# Mutations in a minibinder against apolipoprotein D

The starting design is a 75-residue minibinder that rests two helices against apolipoprotein D from Endopterygota.

Target sequence: MIWLYLGFFLVGSAVAQVPFLGGCPKVETMPNFNTQKYLGEWYEAERYFAFFEFGGKCVTATYQANDNGTVSVVNRQISSLSGVASSIKGFAAQKSPERSKLSVVFPSLPVHFDAPYWILDTDYTSYAVVWSCNDFGLFSTRNAWILTREQHPAVATVEKAYQVLDKNQISRAFFVRTDQKNCPQQSQSTTESSESNQIS

Starting design: DDEELLIEMAFQFIKQIAEQLREKDPDGEISFELFRELLKVALRQHDPDAGDDEEKFEAFARKQYKEFQAELRAQ

Backbone model:
């Protein structure tokens, strides 16, 4: 229980961060990224291991365009420890001319720091590989995700994502598979998900 | 209480770097400079103003560095 509380408190920055010796490695981000094609729902297939993460299951991200040119972000998960569904809302914006390099902010969190969201590659219809790194000179903090359009992607889909990691020399050893089994239907962000037996 | 908890969490964050150093050099130790910067980043995840007073933070970090090294040697 204490780690649930601690991890939640530390992940208040919305991006679990893993420290590594040395600065951020060079990566090749996707050219000609089309934000409109990227919108909609993504399932988290795999993520970098992070000590501060609660080990969420049924993790999803939903992206929609805002009128002001930013992208709304709704991340949902179910706690593997408590079984409680939770969601957090934020927005993503481009901080540079490179359209595949975004930054994500979650205003409801008590701390606020740069959360890079760099799309390394996506075909928009099956997979995406996302990278996040903050450079502090002597060390860096890193995260990575494999996102898929299908909750249970084909092996070939995940293998395309692995090829993107290999091209960028990102070790697959730090990835853990996200549990997407026995997920309730996510019609809304409340605890009334698939249980539907909430007393009223 | 909350400060002790944050320091324990910061130590776990920094231990990940200590383990990476030991993989490359079993006798390798985190320098004070590296420890201080890691401590600042770890604490700023909770308190964005952590480390802004450099003189006070330097003294605090030196105290924490001694405790951190003692924990590692006790393992």
């Amino acid at each position: 229980m204490i780690w649930l509380y601690l991890g939640f408190f530390l992940v208040g920055s919305a991006v679990a961060q893993v420290p590594f010796l040395g600065g951020c490695p060079k990566v090749e981000t996707m050219p000609n990224f089309n934000t409109q094609k990227y919108l909609g729902e993504w399932y988290e297939a795999e993520r970098y291991f992070a000590f501060f993460e609660f080990g969420g299951k049924c993790v999803t991200a939903t992206y929609q365009a805002n009128d002001n040119g930013t992208v709304s972000v709704v991340n949902r998960q179910i706690s593997s420890l408590s079984g409680v569904a939770s969601s957090i809302k934020g927005f993503a914006a481009q901080k540079s001319p490179e359209r595949s390099k975004l930054s994500v902010v979650f205003p409801s969190l008590p701390v606020h720091f740069d959360a890079p969201y760099w799309i390394l590659d996506t075909d928009y219809t099956s997979y995406a590989v996302v990278w996040s790194c903050n450079d502090f000179g002597l060390f860096s903090t890193r995260n990575a995700w494999i996102l898929t359009r299908e909750q249970h992607p084909a092996v070939a889909t995940v293998e395309k994502a692995y090829q993107v990691l290999d091209k960028n020399q990102i070790s697959r050893a730090f990835f853990v598979r996200t549990d997407q089994k026995n997920c309730p239907q996510q019609s809304q962000s409340t605890t009334e998900s698939s249980e539907s037996n909430q007393i009223s | 209480d909350d400060e002790e908890l944050l320091i324990e969490m910061a130590f776990q964050f920094i231990k990940q770097i200590a383990e990476q150093l030991r993989e490359k050099d079993p006798d390798g130790e985190i320098s004070f400079e590296l420890f201080r910067e890691l401590l600042k980043v770890a604490l700023r995840q909770h308190d964005p103003d952590a480390g802004d007073d450099e003189e006070k933070f330097e003294a605090f970090a030196r105290k924490q560095y001694k405790e951190f090294q003692a924990e590692l040697r006790a393992q």

On helix 1, Phe13, Gln16, Ile17, Gln20 and Leu21 line the target's Pro19–Leu21 strand. Gln20 hydrogen-bonds to its backbone, and Phe13 also reaches target Phe52 and Thr141. On helix 2, Leu34, Leu38 and Val41 cover target Phe139, with Val41 also meeting Phe136. The binder's loop residue Pro48 rests on target Val111.

All structures and binding changes here are computed rather than measured. Each variant is built on the working design, the best so far, and compared with it.

## L5I/L34G

Take L5I/L34G first: it is predicted to hurt binding badly, and is dropped. On helix 1, Ile5 only grazes target Tyr5, where Leu5 had no stable partner. On helix 2, glycine gives up Leu34's contact with target Phe139. Losing that hydrophobic cover and adding a poor helix former is the likelier cause.

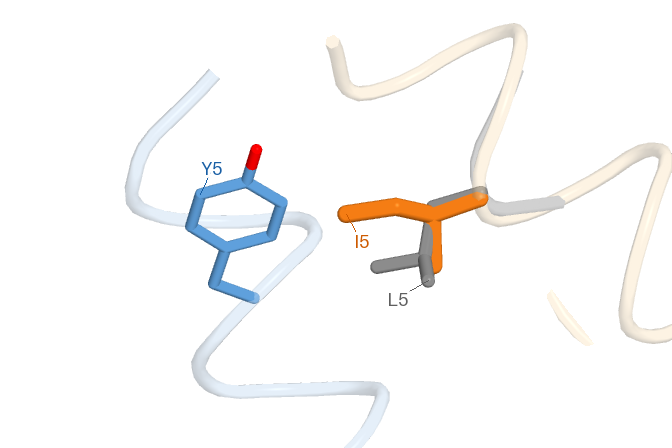
L5I near target Tyr5, with the old binder overlaid on the new pose, the old side chain gray, the new one orange and target residues blue. Throughout, dashed lines are the polar contacts of just the one model drawn; only those that persist from model to model count as bonds in the text.

## D2E/M9N

Set against the working design, D2E/M9N is superior in predicted binding, and both mutations are kept. On helix 1, position 2 stays clear of the target, and Asn9 brushes target Phe52 as methionine did. The binder shifts its pose, but these contacts do not explain the gain.

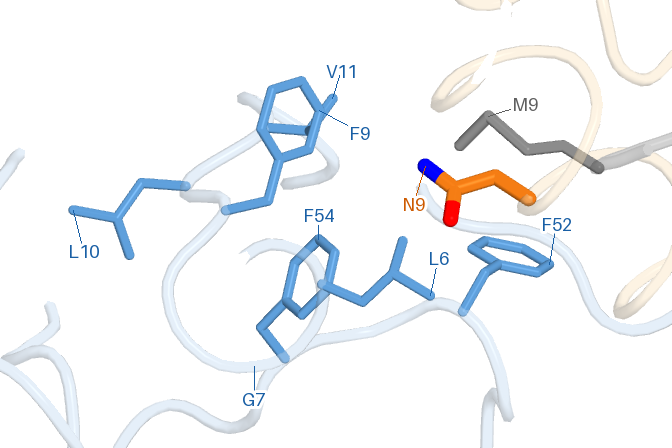
M9N with target Leu6, Phe9, Leu10 and Phe52.

## V41Y/H46F

V41Y/H46F is modelled to engage the target more strongly, and joins the working design. On helix 2, Tyr41 keeps valine's contacts with target Phe136 and Phe139 and adds Thr141. Phe46 lies against target Phe52, whereas histidine only skimmed Pro110.

As the pose shifts, binder Phe13 gains target Phe51, Leu34 gains Leu138, and Gln45 gains Phe52. Large rings plausibly suit this phenylalanine-rich surface, though neither mutation can be credited alone.

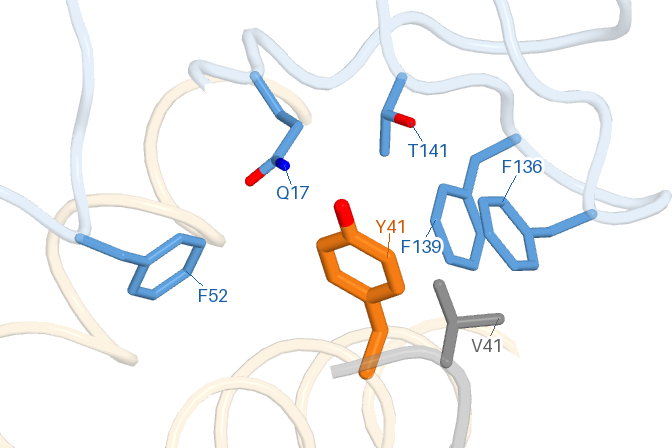
V41Y with target Phe52, Phe136, Phe139 and Thr141.

## E2P/A50R

After E2P/A50R, predicted affinity is about the same, so the working design stands. Pro2 comes just within reach of target Trp3, and loop position 50 has no stable contact as either residue. Binder Tyr41 picks up target Phe52, without evident benefit.

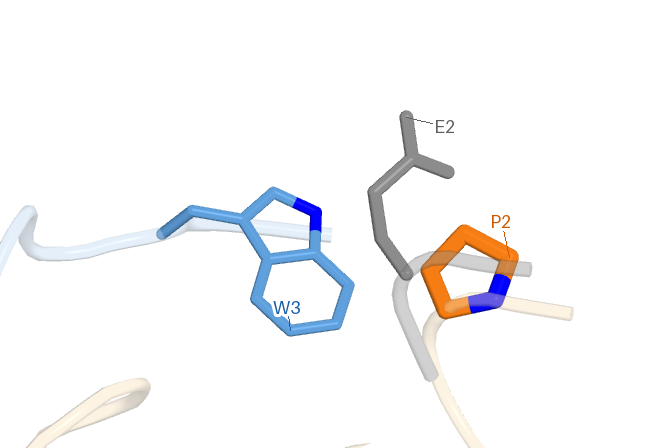
E2P beside target Trp3.

## F13E/D49Y

Consider F13E/D49Y, which sharply weakens predicted binding and is discarded. Glu13 still meets target Pro19 and Phe52 but loses Phe51, while loop position 49 remains unengaged. The pose moves, separating binder Gln12 from target Phe51 and Gln16 from Pro19, and breaking Gln20's hydrogen bond to Pro19. Placing a carboxylate among nonpolar rings is probably the main cost.

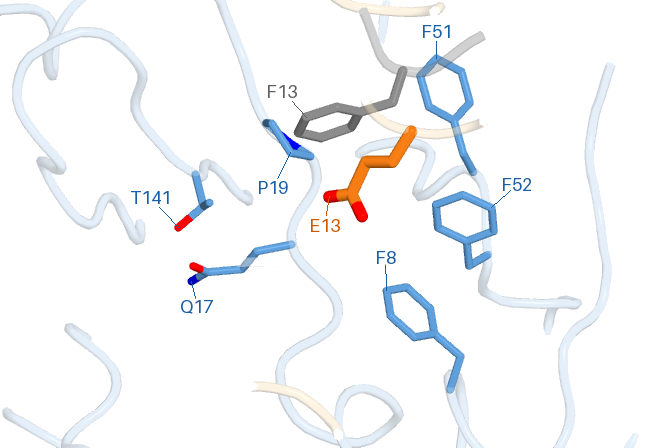
F13E with target Pro19, Phe51, Phe52 and Thr141.

## Y41I/R44L

Compared with the working design, Y41I/R44L is far inferior in computed binding and is not kept. Ile41 holds target Phe136 and Phe139 but, like the original valine, misses Thr141. Leu44 grazes target Val111, where arginine had no lasting contact.

Binder Phe13 and Gln16 lose target Phe51, and Gln45 loses Phe52. New contacts from binder Leu5 to target Ile2 and Phe13 to Thr141 do not compensate. Tyrosine's reach may help seat both helices.

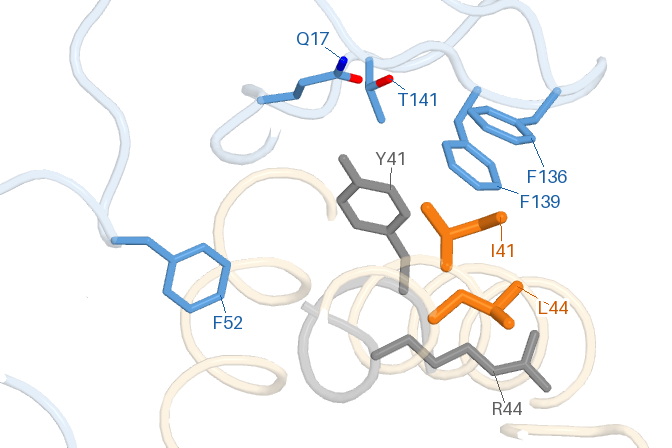
Y41I/R44L with target Phe52, Phe136, Phe139 and Thr141.

## L21W/D47F

L21W/D47F is expected to bind about as strongly as the working design, which stays unchanged. Binder Trp21 sits on target Leu21 just as leucine did, and loop position 47 finds no partner either way. Binder Gln16 gains target Phe174, but the added aromatic bulk brings no apparent advantage.

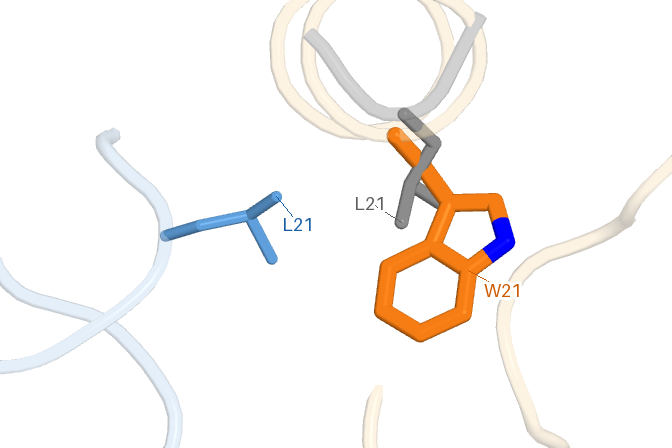
The binder's L21W beside the target's Leu21.

## A42Y/F46R

With A42Y/F46R, predicted affinity is much lower, and the pair is dropped. Tyr42 touches target Phe52 as alanine did, but Arg46 abandons Phe46's contact with that ring and only brushes target Trp3. Binder Phe13 loses target Phe51, and Gln45 loses Phe52. Crowding at 42, the missing ring at 46, or both could be responsible.

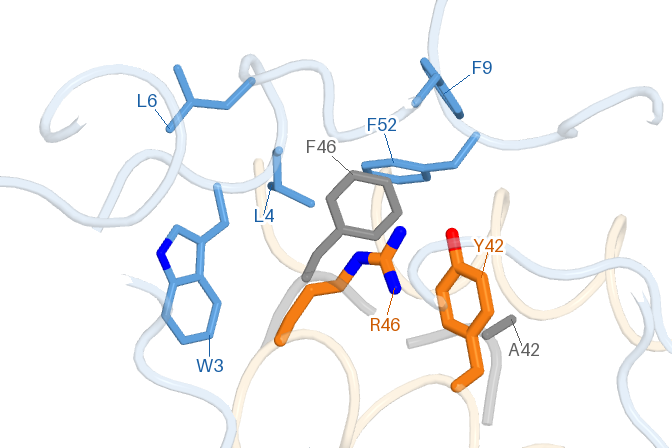
A42Y/F46R with target Trp3, Leu6, Phe9 and Phe52.

## Q16I/A42V

Next is Q16I/A42V, which is predicted to hurt binding and is set aside. Ile16 keeps glutamine's partners, target Pro19 and Phe51, and Val42 keeps alanine's, Phe52. Binder Gln45 again loses target Phe52. Both enlargements at 42 coincide with that loss, suggesting a tight space, although Ile16 may contribute.

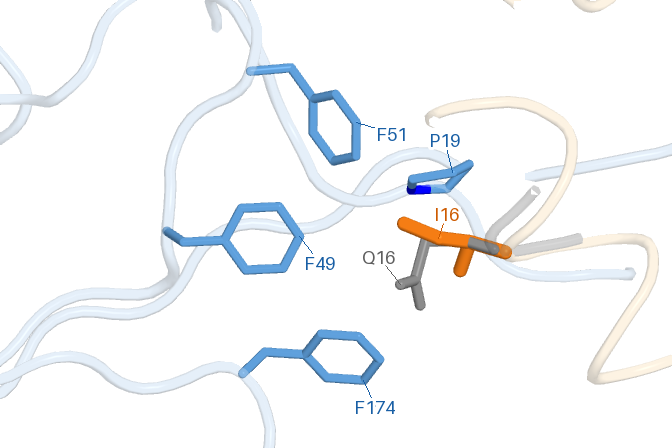
Q16I with target Pro19, Phe49, Phe51 and Phe174.

## Q16V/E37Q

Against the working design, Q16V/E37Q comes out superior in modelled binding, and both mutations carry forward. Val16 retains target Pro19 and Phe51 and adds Phe174, though binder Gln12 loosens from Phe51. On helix 2, Gln37 lightly touches target Phe136, Leu138 and Phe139, where glutamate grazed only Phe139. A compact hydrophobe at 16 and removal of a charge at 37 could each suit these nonpolar patches.

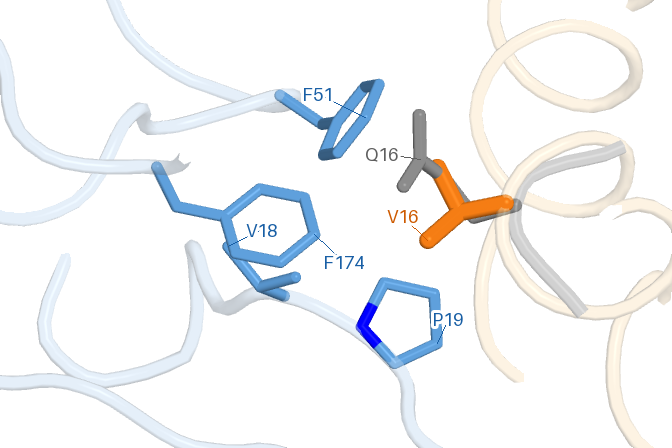
Q16V with target Val18, Pro19, Phe51 and Phe174.

## F13K/L38F

F13K/L38F is predicted to engage the target far less strongly and is discarded. Lys13 keeps target Pro19 and Phe51 and hydrogen-bonds to the Val15 backbone, but loses Phe52. Phe38 adds target Pro19 to leucine's contact with Phe139.

In the shifted pose, binder Asn9 leans on target Phe52 and loses the working design's hydrogen bond to the Phe51 backbone. Binder Ala42 and Gln45 both leave Phe52. The new contacts seem a poor trade for the ring at 13, though Phe38's bulk may also interfere.

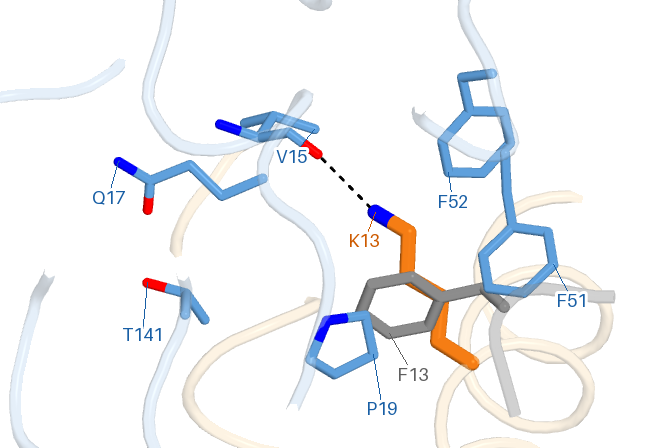
F13K with target Val15, Pro19, Phe51 and Phe52.

## F13T/L34I

After F13T/L34I, computed affinity is far lower, so neither mutation is kept. Thr13 retains only target Pro19, and Ile34 holds target Leu138 but loses Phe139. The pose shifts, again costing binder Asn9 its hydrogen bond and pulling Ala42 and Gln45 off target Phe52. Acidic, basic and small polar replacements for Phe13 all accompany large losses, which implicates the ring, although each comes with another mutation.

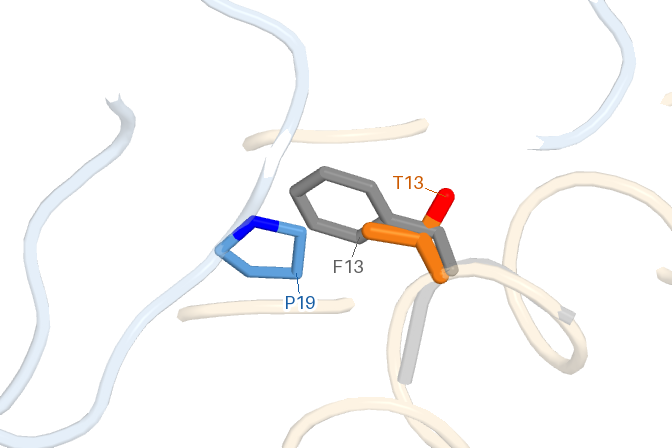
F13T beside target Pro19, with the old binder overlaid on the new pose.

## E3T/Q45R

Turning to E3T/Q45R, predicted binding hardly changes, and the working design stands. Position 3 stays off the target, and Arg45 lies against target Phe52 as glutamine did. The aliphatic stem of either side chain may be enough there.

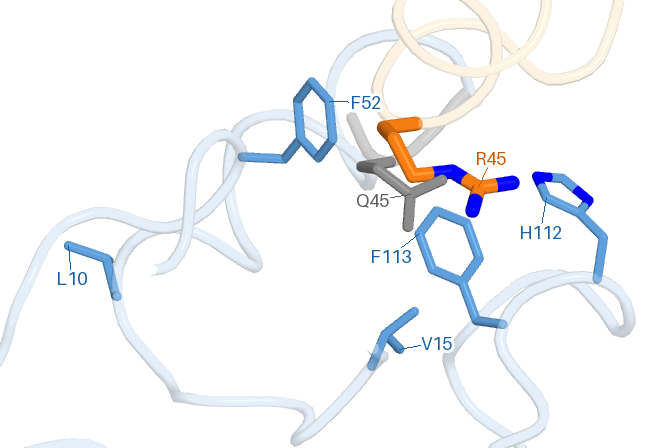
Q45R with target Leu10, Val15, Phe52 and Phe113.

## E3D/D47Q

Set beside the working design, E3D/D47Q is essentially indistinguishable in modelled binding and is not adopted. Neither position has a stable target contact before or after, which fits the result. Binder Gln12 regains target Phe51, to no clear effect.

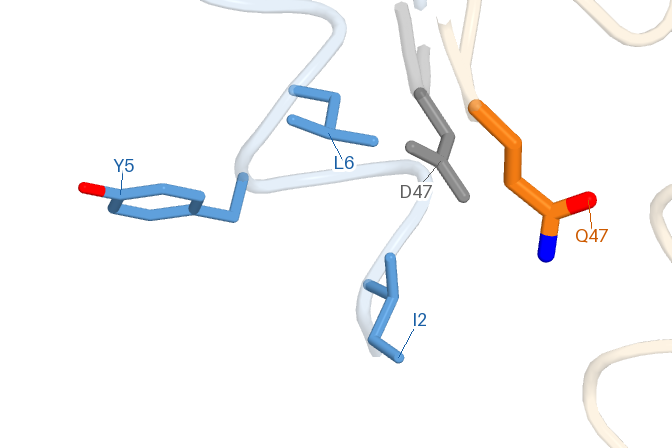
D47Q with target Ile2, Tyr5 and Leu6.

## Q12E/D49T

Q12E/D49T is expected to bind about as well as the working design and is left out. Glu12 skims target Phe51 as glutamine did, and loop position 49 still has no partner. A charge seems tolerable at this rim of the interface.

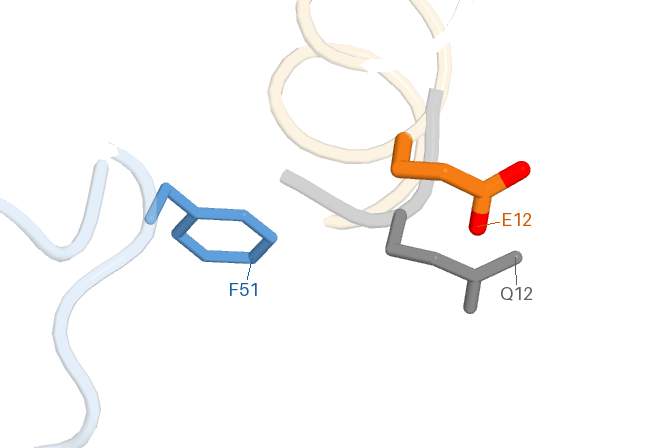
Q12E beside target Phe51.

## I17V/L39F

Following I17V/L39F, predicted affinity is about the same, and the working design is retained. Val17 preserves isoleucine's contacts with target Pro19, Phe20 and Leu21, so the extra carbon appears dispensable. Position 39 on helix 2 stays out of the interface.

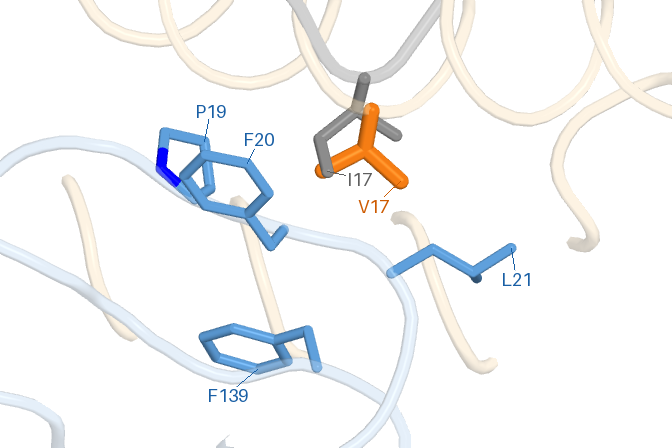
I17V with target Pro19, Phe20, Leu21 and Phe139.

## The final design

The best design carries D2E/M9N/Q16V/E37Q/V41Y/H46F. It is predicted to bind far better than the start, with a confidently modelled interface in which binder Glu2 also rests on target Trp3.

Final design: DEEELLIENAFQFIKVIAEQLREKDPDGEISFELFRQLLKYALRQFDPDAGDDEEKFEAFARKQYKEFQAELRAQ

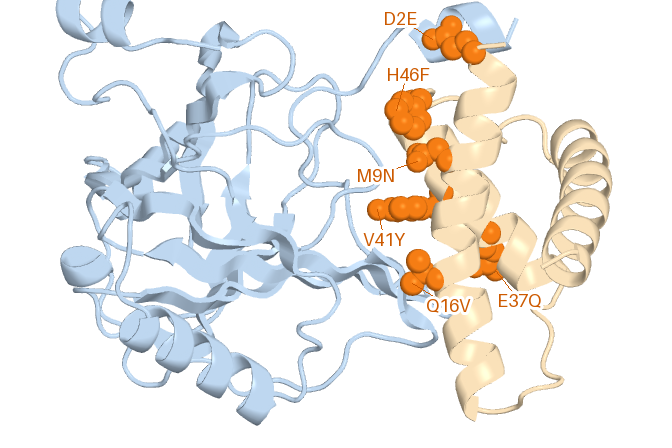
The final complex, with the target pale blue, the binder pale orange and side chains that differ from the start as orange spheres.

## What this target wants

The predictions favor broad nonpolar coverage of the target's exposed rings. On helix 1, that means phenylalanine at 13 against target Pro19, Phe51 and Phe52, valine at 16 reaching Phe174, isoleucine or valine at 17, and a hydrophobe at 21. Binder Asn9 and Gln20 supply amides that hydrogen-bond to the target's backbone.

On helix 2, they favor leucines at 34 and 38 over target Phe139, neutral glutamine at 37, and tyrosine at 41 spanning target Phe52, Phe136, Phe139 and Thr141. Binder Ala42, a long side chain at 45 and Phe46 gather around target Phe52. Binder positions 3, 39, 47, 49 and 50 offer little.

Since the mutations come in pairs, individual preferences remain inferences. The predictions argue against polar or charged residues at 13, glycine or isoleucine at 34, a shorter aliphatic side chain at 41, added bulk at 42 and possibly 38, and giving up the ring at 46.